# A nanobody against an HMA domain from a Zixibacteria bacterium

The target is an HMA domain-containing protein from a candidate division Zixibacteria bacterium, and the binder is a 120-residue nanobody. All structures and effects on binding described here are computed, not measured.

Target sequence: MKRLKITGMKCPECAQTIKNSLEKVDGVDSALVDLDKDEATIMFEGSGPNDEALITAVKDSGYTADVITPTSKK

Starting nanobody: QVQLQESGGGLVQPGGSLRLSCAASGSISSMDILGWYRQDPGKGRELVALIFSSGYRYYAGSVKGRFTISRDNAKNTVYLEMSSLKPEDTAVYYCNADLRYGTVTAIDFWGQGTQVTVSS

In silico complex, binder last:
């Protein structure tokens, strides 16, 4: 999975628009957009979507996205 | 630090069922996303199922309708109920916990893995 911080998302219609745009990106299985957390989670199988494609899809919808980078702990 | 330990793997016949457990050494109630991944030899880890802090659940298409993810915060445990198992489900299964840290950072915790083998 991949996680995005989304800036400018204020309403449920905004969240649905962003979800629809993200789910059109090649390699995305589904997207969960959380209005209260200003986040989207991108679920995929295999190698998944390109980070820049995700950022572009959100930008084309009128919003801003930043990729949340995981740091593994053991 | 959170440490994760999987159990419940084993050898099962096609069509059989298994329940995987993932015990955490720390509280899982603070984790944003809990999940199960699996890995075939020579391949990367593949997403199987997620459970979100909101209670939303995601399943990979290959397991949807056959697997169920759940969590028990009181026991600090995540479960994967597996039914109608197929030889293609043979893999090492890993538990994963994801905690949001900072504005654009998250911390992932991984278990050691448990082997599931589906064979006649």
């Amino acid at each position: 999975m991949k996680r995005l911080k989304i800036t400018g998302m204020k309403c449920p219609e905004c969240a649905q628009t962003i979800k629809n745009s993200l789910e059109k990106v090649d390699g995305v299985d589904s997207a969960l957009v959380d209005l209260d957390k200003d986040e989207a989670t991108i679920m995929f199988e295999g190698s998944g979507p390109n980070d820049e494609a995700l950022i572009t899809a959100v930008k084309d919808s009128g919003y801003t996205a930043d990729v949340i980078t995981p740091t593994s702990k053991k | 630090q959170v440490q994760l330990q999987e159990s419940g793997g084993g050898l099962v016949q096609p069509g059989g069922s298994l329940r995987l457990s993932c015990a955490a050494s720390g509280s899982i109630s603070s984790m944003d996303i809990l999940g199960w991944y699996r890995q075939d030899p020579g391949k990367g880890r593949e997403l199987v199922a997620l459970i979100f802090s909101s209670g939303y659940r995601y399943y990979a298409g290959s397991v949807k309708g056959r697997f169920t993810i759940s969590r028990d915060n009181a026991k600090n445990t995540v479960y994967l109920e597996m039914s109608s198992l197929k030889p293609e489900d043979t893999a090492v299964y890993y538990c994963n916990a994801d905690l949001r840290y900072g504005t654009v950072t998250a911390i992932d915790f991984w278990g050691q893995g448990t082997q599931v083998t589906v064979s006649s």

Numbering runs sequentially along each chain and follows no antibody scheme. The nanobody lies across the target's strands, with CDR2 covering target Leu32, Thr41 and Met43 and CDR1 meeting target Met1 and Arg3. CDR3 pairs its backbone with the target's tail, from Thr69 to Lys73. Each variant is made from the current lead, initially this design, and compared with it. Substitutions are always in the nanobody.

## The target's tail and strands

The first variant has glutamate in place of Asp108, whose backbone hydrogen-bonds to target Thr71 and Lys73. Predicted binding is unchanged. Glu108 keeps those bonds, rests against target Pro70 and Ser72, and hydrogen-bonds to the latter, but the extra contacts bring no evident gain.

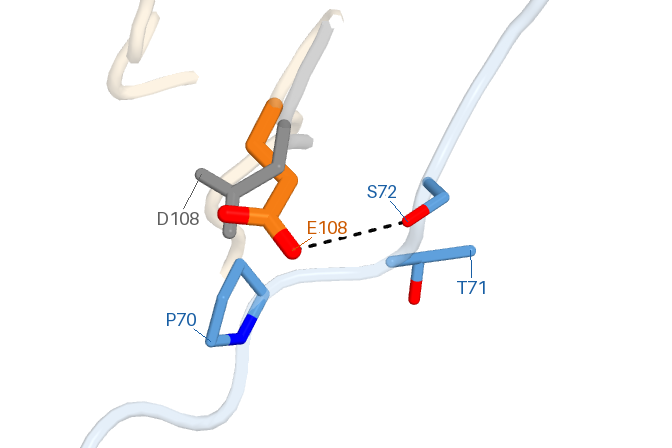
Glutamate in place of Asp108 near target Pro70, Thr71 and Ser72, with the old side chain gray, the new one orange and target residues blue. In every panel, a dashed line is a polar contact in that particular model; the text goes by what most predictions agree on, which may be fewer bonds.

Next, serine replaces Asp32, phenylalanine replaces Tyr58 and glutamate replaces Asp98. Both aspartates form salt bridges with target Arg3, while Tyr58 hydrogen-bonds to target Asp29 and lies on Met43. Predicted binding is much weaker, and the nanobody cannot be placed reliably. Disturbing both partners of Arg3 while removing a hydroxyl may be too much at once.

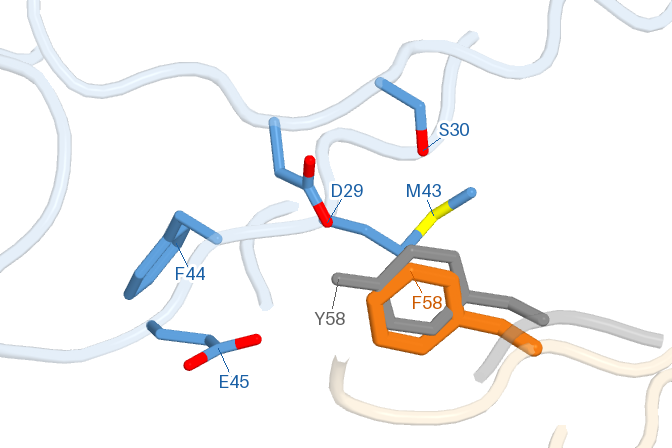
Phenylalanine in place of Tyr58, near target Asp29 and Met43.

Glycine in place of Ala106 alters a residue whose backbone pairs with target Thr69 and Thr71. The substitution is predicted to be harmless. Gly106 retains only the bond to Thr71, and nanobody Ser53 loses its bond to target Lys37, suggesting that neither lost bond is essential.

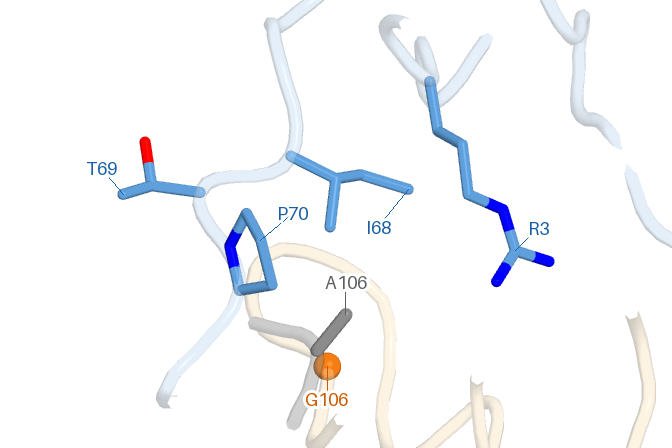
Glycine in place of Ala106, near target Ile68, Thr69 and Pro70.

Another variant puts threonine in place of Ser53, arginine in place of Tyr58 and proline in place of Ala106. The old residues hydrogen-bond to target Lys37, Asp29 and the tail, respectively. The combination is predicted to destabilize the complex severely, and no dependable pose emerges. Proline lacks an amide hydrogen for backbone pairing and arginine lacks a ring to cover target Met43, so either could contribute.

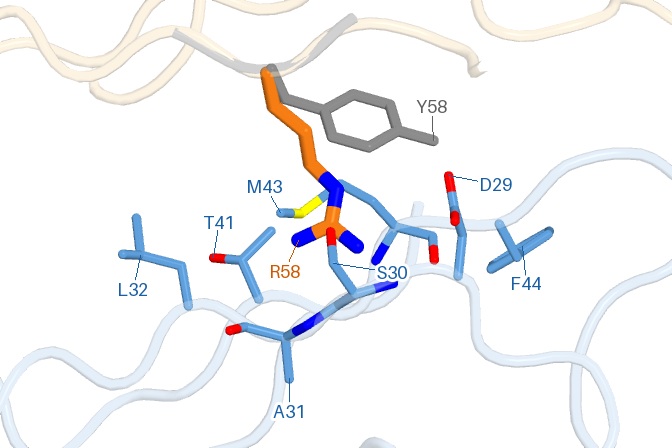
Arginine in place of Tyr58, overlaid on the earlier pose near target Asp29 and Met43.

Asparagine then replaces Ser53, glutamine replaces Arg100 and valine replaces Ala106. Besides the bonds of Ser53 and Ala106, this involves Arg100's salt bridge to target Glu39 and its proximity to the positive target Arg3 and Lys5. The variant ranks level with the current lead. Asn53 makes no lasting contact, Gln100 hydrogen-bonds to Glu39, and Val106 nestles against target Arg3, Ile68 and Pro70. Added packing and reduced repulsion may offset the lost bonds.

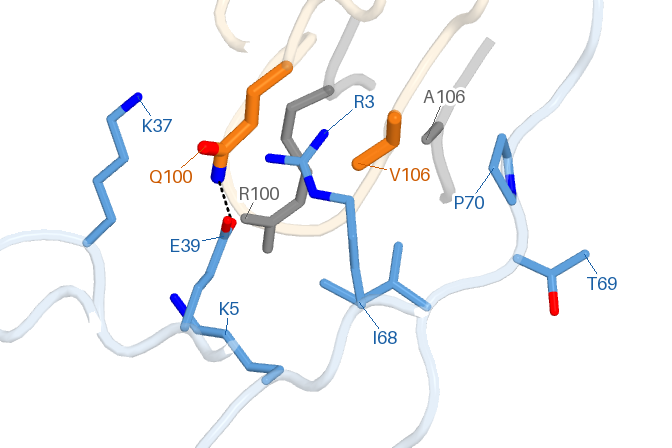
Valine in place of Ala106 and glutamine in place of Arg100, near target Arg3, Glu39, Ile68 and Pro70.

Leucine in place of Asp108 removes the charge from a residue that binds the target's tail through its backbone. Again, predicted binding is unchanged. Leu108 preserves that pairing and touches target Pro70. With acidic and hydrophobic side chains both tolerated, the backbone seems to do the work here.

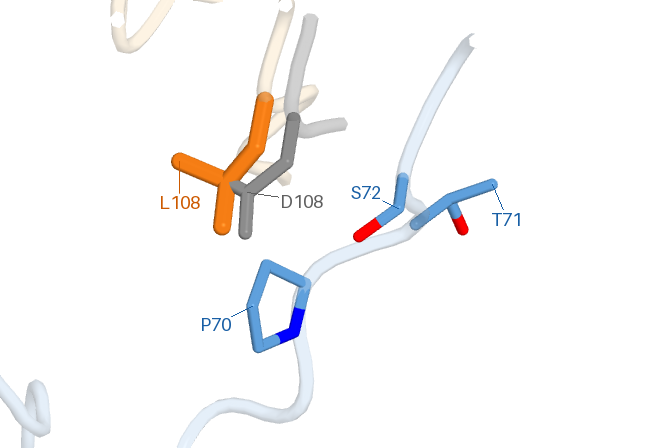
Leucine in place of Asp108, beside target Pro70, Thr71 and Ser72.

## The patches around target Leu32 and Met1

Tyrosine in place of Phe52 adds a hydroxyl to the ring that covers target Leu32, Thr41 and Met43. This is predicted to be very harmful, leaving the pose uncertain. The largely nonpolar patch probably offers the hydroxyl too little room or no partner to replace water.

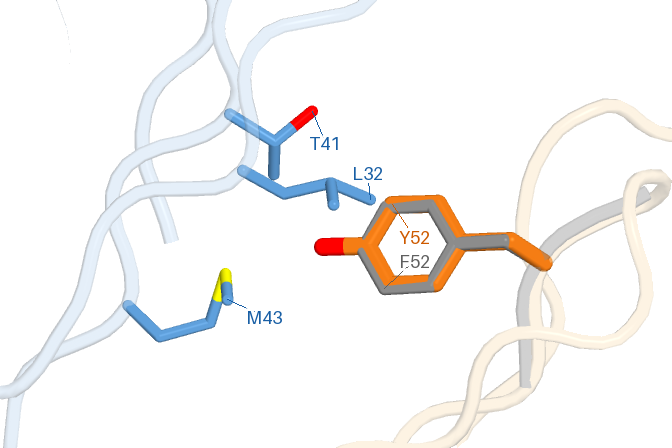
Tyrosine in place of Phe52, overlaid on the earlier pose by target Leu32, Thr41 and Met43.

The next variant has lysine in place of Tyr56, serine in place of Thr103 and alanine in place of Ile107. Tyr56 leans on target Leu32, Thr103 grazes target Lys5 and Ile68, and Ile107 lies against target Lys73. Predicted binding is greatly reduced, with no settled arrangement of the chains. Lost nonpolar packing is a plausible cause, though its source cannot be isolated.

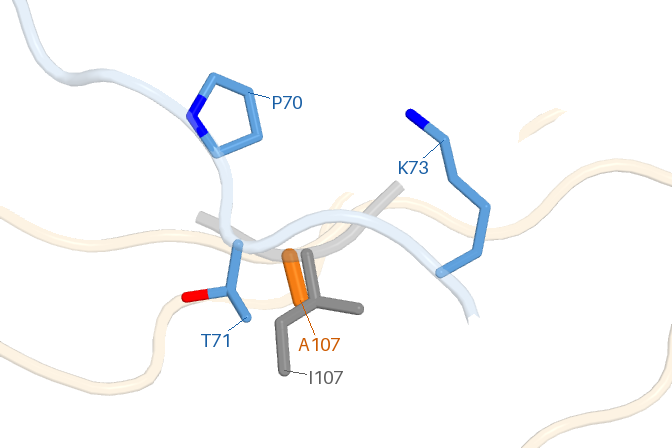
Alanine in place of Ile107, near target Pro70, Thr71 and Lys73.

In CDR1, glutamine replaces Asp32, a salt-bridge partner of target Arg3, and glutamate replaces Ile33, which contacts target Met1 and Arg3. The variant ranks lower and lacks a trustworthy pose. A carboxylate is presumably a poor substitute for isoleucine against methionine, and glutamine cannot form the salt bridge.

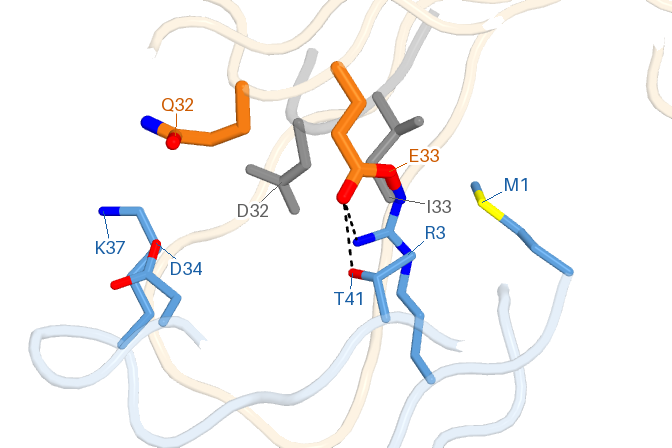
Glutamate in place of Ile33 and glutamine in place of Asp32, near target Met1 and Arg3.

Glutamine in place of Ile33 is then paired with lysine in place of Tyr56, changing residues that cover target Met1 and Leu32, respectively. Predicted binding is far weaker, and the placement is again unresolved. Both substitutions put polar groups against hydrophobic surface, which may explain the loss.

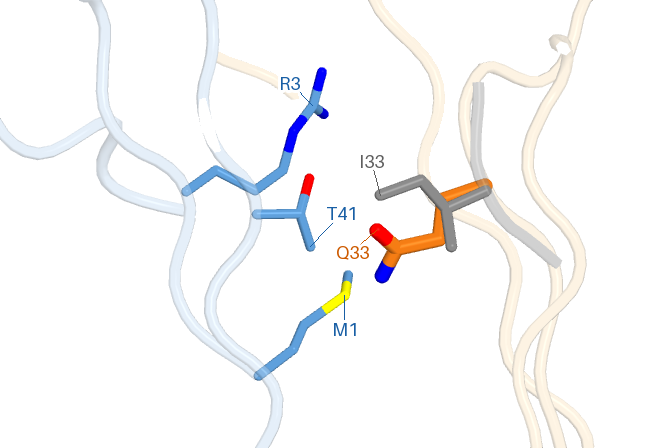
Glutamine in place of Ile33, overlaid on the earlier pose near target Met1, Arg3 and Thr41.

## CDR3 and the target's charged residues

Aspartate in place of Ile107 changes a side chain that rests on target Lys73. Predicted binding is improved, and this variant becomes the current lead. Asp107 keeps the packing and adds a salt bridge to the lysine, the likely source of the gain. Elsewhere, the backbones of nanobody Ser30 and Met31 bond to target Lys37 and Arg3, respectively, while nanobody Asp32 loses its salt bridge.

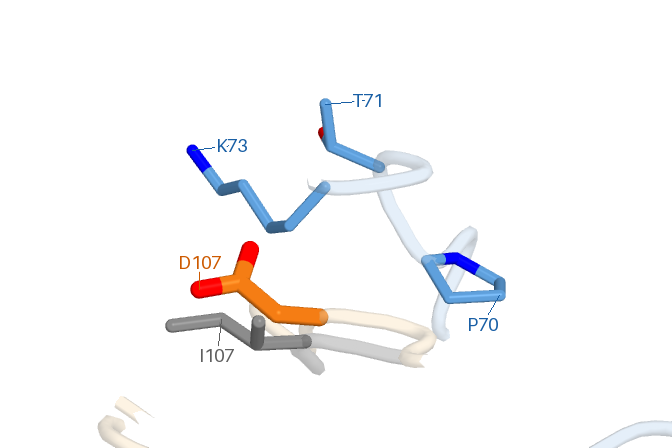
Aspartate in place of Ile107, beside target Pro70, Thr71 and Lys73.

Arginine in place of Thr103 comes with glutamate in place of Asp108. Thr103 only brushes target Lys5 and Ile68, whereas Asp108 pairs with the tail and now touches target Pro70. The pair is predicted to stabilize the complex greatly, and both are carried forward. Arg103 forms a salt bridge with target Asp66 and a hydrogen bond with Thr7, despite lying near the positive Lys5. Glu108 adds contact with target Ser72, and nanobody Asp32 regains its salt bridge as the recent CDR1 backbone bonds disappear. Glu108 alone was neutral earlier, which points toward the arginine, but Arg103 is never tested separately.

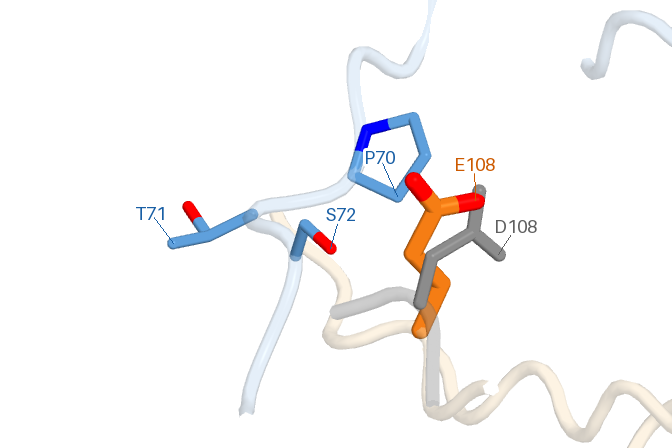
Glutamate in place of Asp108, next to target Pro70, Thr71 and Ser72.

## The flanks of CDR1

Alanine replaces Ser29 and valine replaces Leu34, neither of which has a persistent contact with the target. The variant ranks far lower. The new residues make no such contact either, but nanobody Asp32 now lies near the like-charged target Glu39, and nanobody Ser53 loses its bond to target Lys37. A change in loop shape may be responsible.

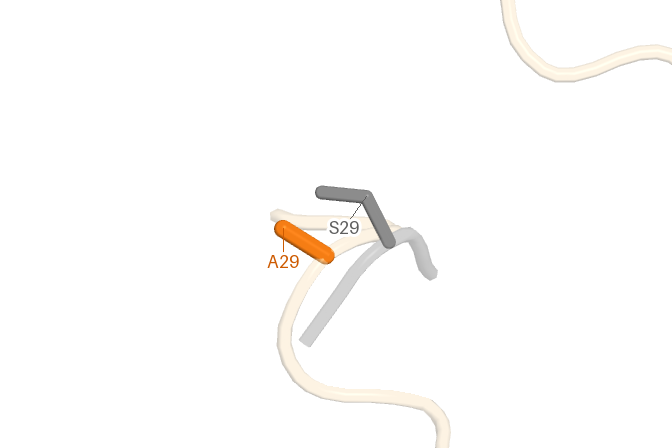
Alanine in place of Ser29, with no target residue close enough to show.

Alanine in place of Ser29, a residue that stands clear of the target, is next tried alone. Predicted binding is reduced, though less than with both substitutions, suggesting that Val34 adds harm of its own. The contacts do not explain this loss; the serine may support the loop internally.

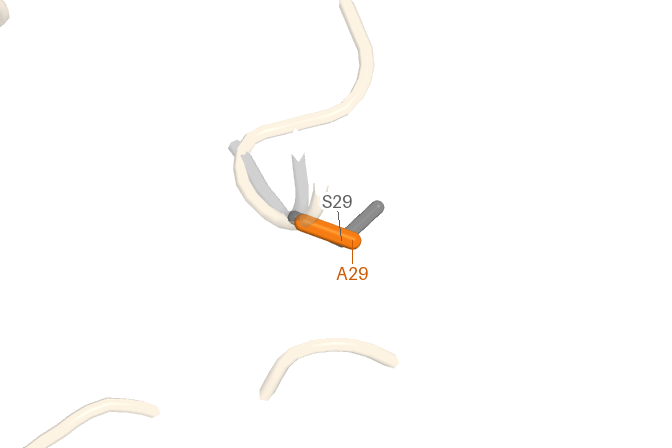
Alanine alone in place of Ser29, with no target residue within drawing range.

## Around target Arg3 and Met43

One variant has serine in place of Asp98, tyrosine in place of Arg100 and isoleucine in place of Thr105. Asp98 and Arg100 form salt bridges with target Arg3 and Glu39, respectively, and Thr105 skims target Ile68. The set is predicted to be harmful. Ser98 hydrogen-bonds to Arg3, Tyr100 lies against Arg3, Glu39 and Ile68, and Ile105 makes only glancing contact. Both salt bridges vanish, as does the one between nanobody Arg103 and target Asp66, and their combined loss may outweigh the new contacts.

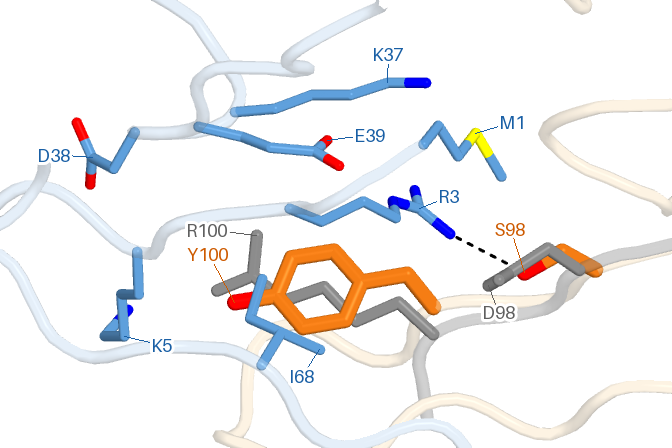
Tyrosine in place of Arg100 and serine in place of Asp98, near target Arg3, Glu39 and Ile68.

Leucine then replaces Phe52, which spans target Leu32, Thr41 and Met43, and phenylalanine replaces Tyr58, which bonds to target Asp29. Predicted binding is weaker. Leu52 reaches only Leu32, while Phe58 keeps its packing but loses the hydrogen bond. Both reduced coverage and the missing hydroxyl could matter.

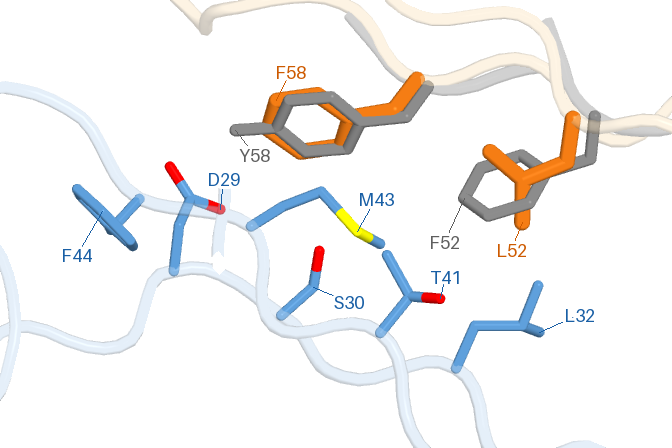
Phenylalanine in place of Tyr58 and leucine in place of Phe52, near target Asp29, Leu32, Thr41 and Met43.

In CDR3, leucine replaces Asp98, arginine replaces Leu99 and serine replaces Tyr101. Asp98 touches target Met1 and forms a salt bridge with Arg3, Leu99 scarcely reaches Arg3, and Tyr101 has no regular partner. The combination is predicted to be helpful and becomes the current lead. Leu98 lies on Met1 without the salt bridge, and neither Arg99 nor Ser101 holds a contact. Leucine may suit the methionine better, or the loop may settle differently, but the contacts leave the gain unassigned.

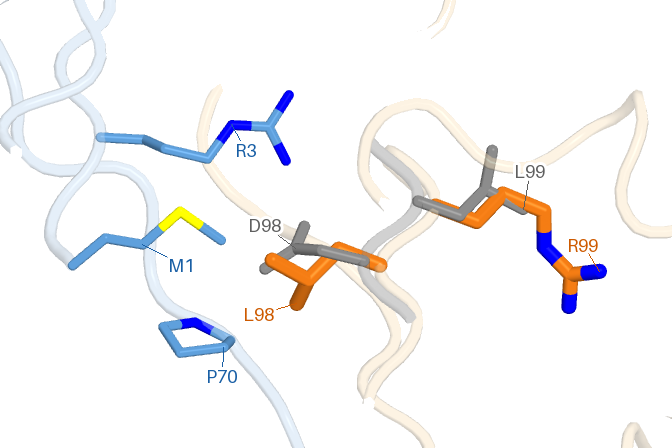
Leucine in place of Asp98 and arginine in place of Leu99, near target Met1, Arg3 and Pro70.

Isoleucine in place of Leu50 is combined with tyrosine in place of Ser53 and glutamine in place of Glu108. Leu50 touches target Met1 and Met43, Ser53 bonds to target Lys37, and Glu108 binds the tail. This variant ranks lower. Gln108 reproduces the glutamate's contacts, but Ile50 loses Met1 and Tyr53 finds no stable partner, making CDR2 the likelier source of the loss.

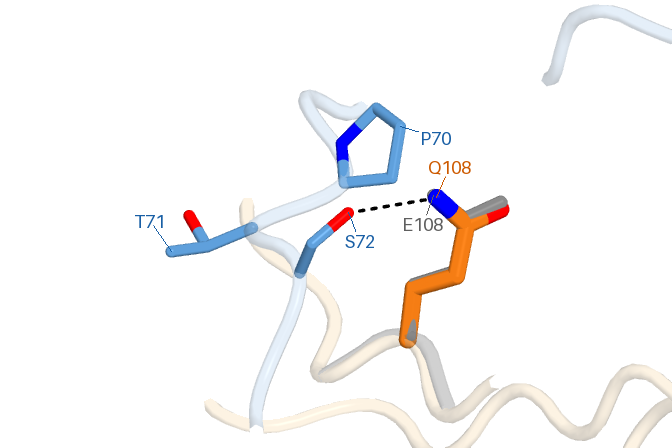
Glutamine in place of Glu108, beside target Pro70, Thr71 and Ser72.

Valine replaces Ile33, glutamate replaces Ser53 and glutamine replaces Ala106 in a further variant. The old residues contact target Met1 and Arg3, Lys37, and the tail's backbone, respectively. Predicted binding is reduced. Glu53 gains a salt bridge to Lys37 and Gln106 a hydrogen bond to Arg3, yet Val33 no longer reaches Arg3 and nanobody Asp107 loses target Lys73. The new polar contacts apparently fail to compensate.

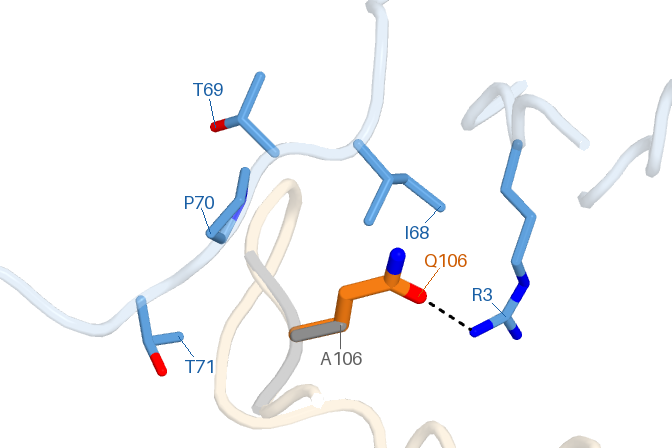
Glutamine in place of Ala106, near target Arg3, Ile68, Thr69 and Thr71.

## The resulting complex

The best design carries Leu98, Arg99, Ser101, Arg103, Asp107 and Glu108, all in CDR3. Its predicted binding is far stronger than that of the starting design, and its interface is modelled with confidence.

Final nanobody: QVQLQESGGGLVQPGGSLRLSCAASGSISSMDILGWYRQDPGKGRELVALIFSSGYRYYAGSVKGRFTISRDNAKNTVYLEMSSLKPEDTAVYYCNALRRSGRVTADEFWGQGTQVTVSS

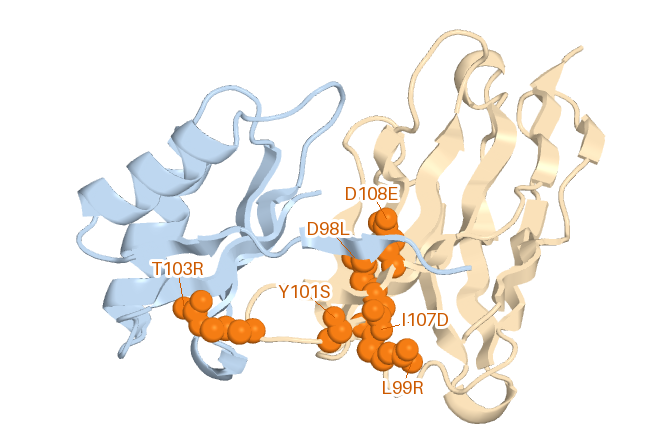
The whole final complex, with the target pale blue, the nanobody pale orange and side chains that differ from the start as orange spheres.

## What the target wants

The predictions favor hydrophobic cover for target Met1, Leu32 and Met43, supplied by nanobody Ile33, Leu50, Phe52, Tyr56, Tyr58 and Leu98. Position 52 does best with phenylalanine, and position 58 with a tyrosine that also bonds to target Asp29.

Around this core, they favor complementary charges: nanobody Asp107 against target Lys73, Arg103 against target Asp66, Asp32 against target Arg3, and Arg100 against target Glu39. Only the first is supported by an isolated substitution. Nanobody positions 104, 106 and 108 should keep their backbone pairing with the target's tail, although 106 and 108 accept varied side chains.

The predictions argue against a hydroxyl on the ring at position 52 and, less directly, against polar residues at 33 and 56 or proline at 106. Nanobody Ser29 and Leu34 are also best retained, even though neither holds a contact with the target.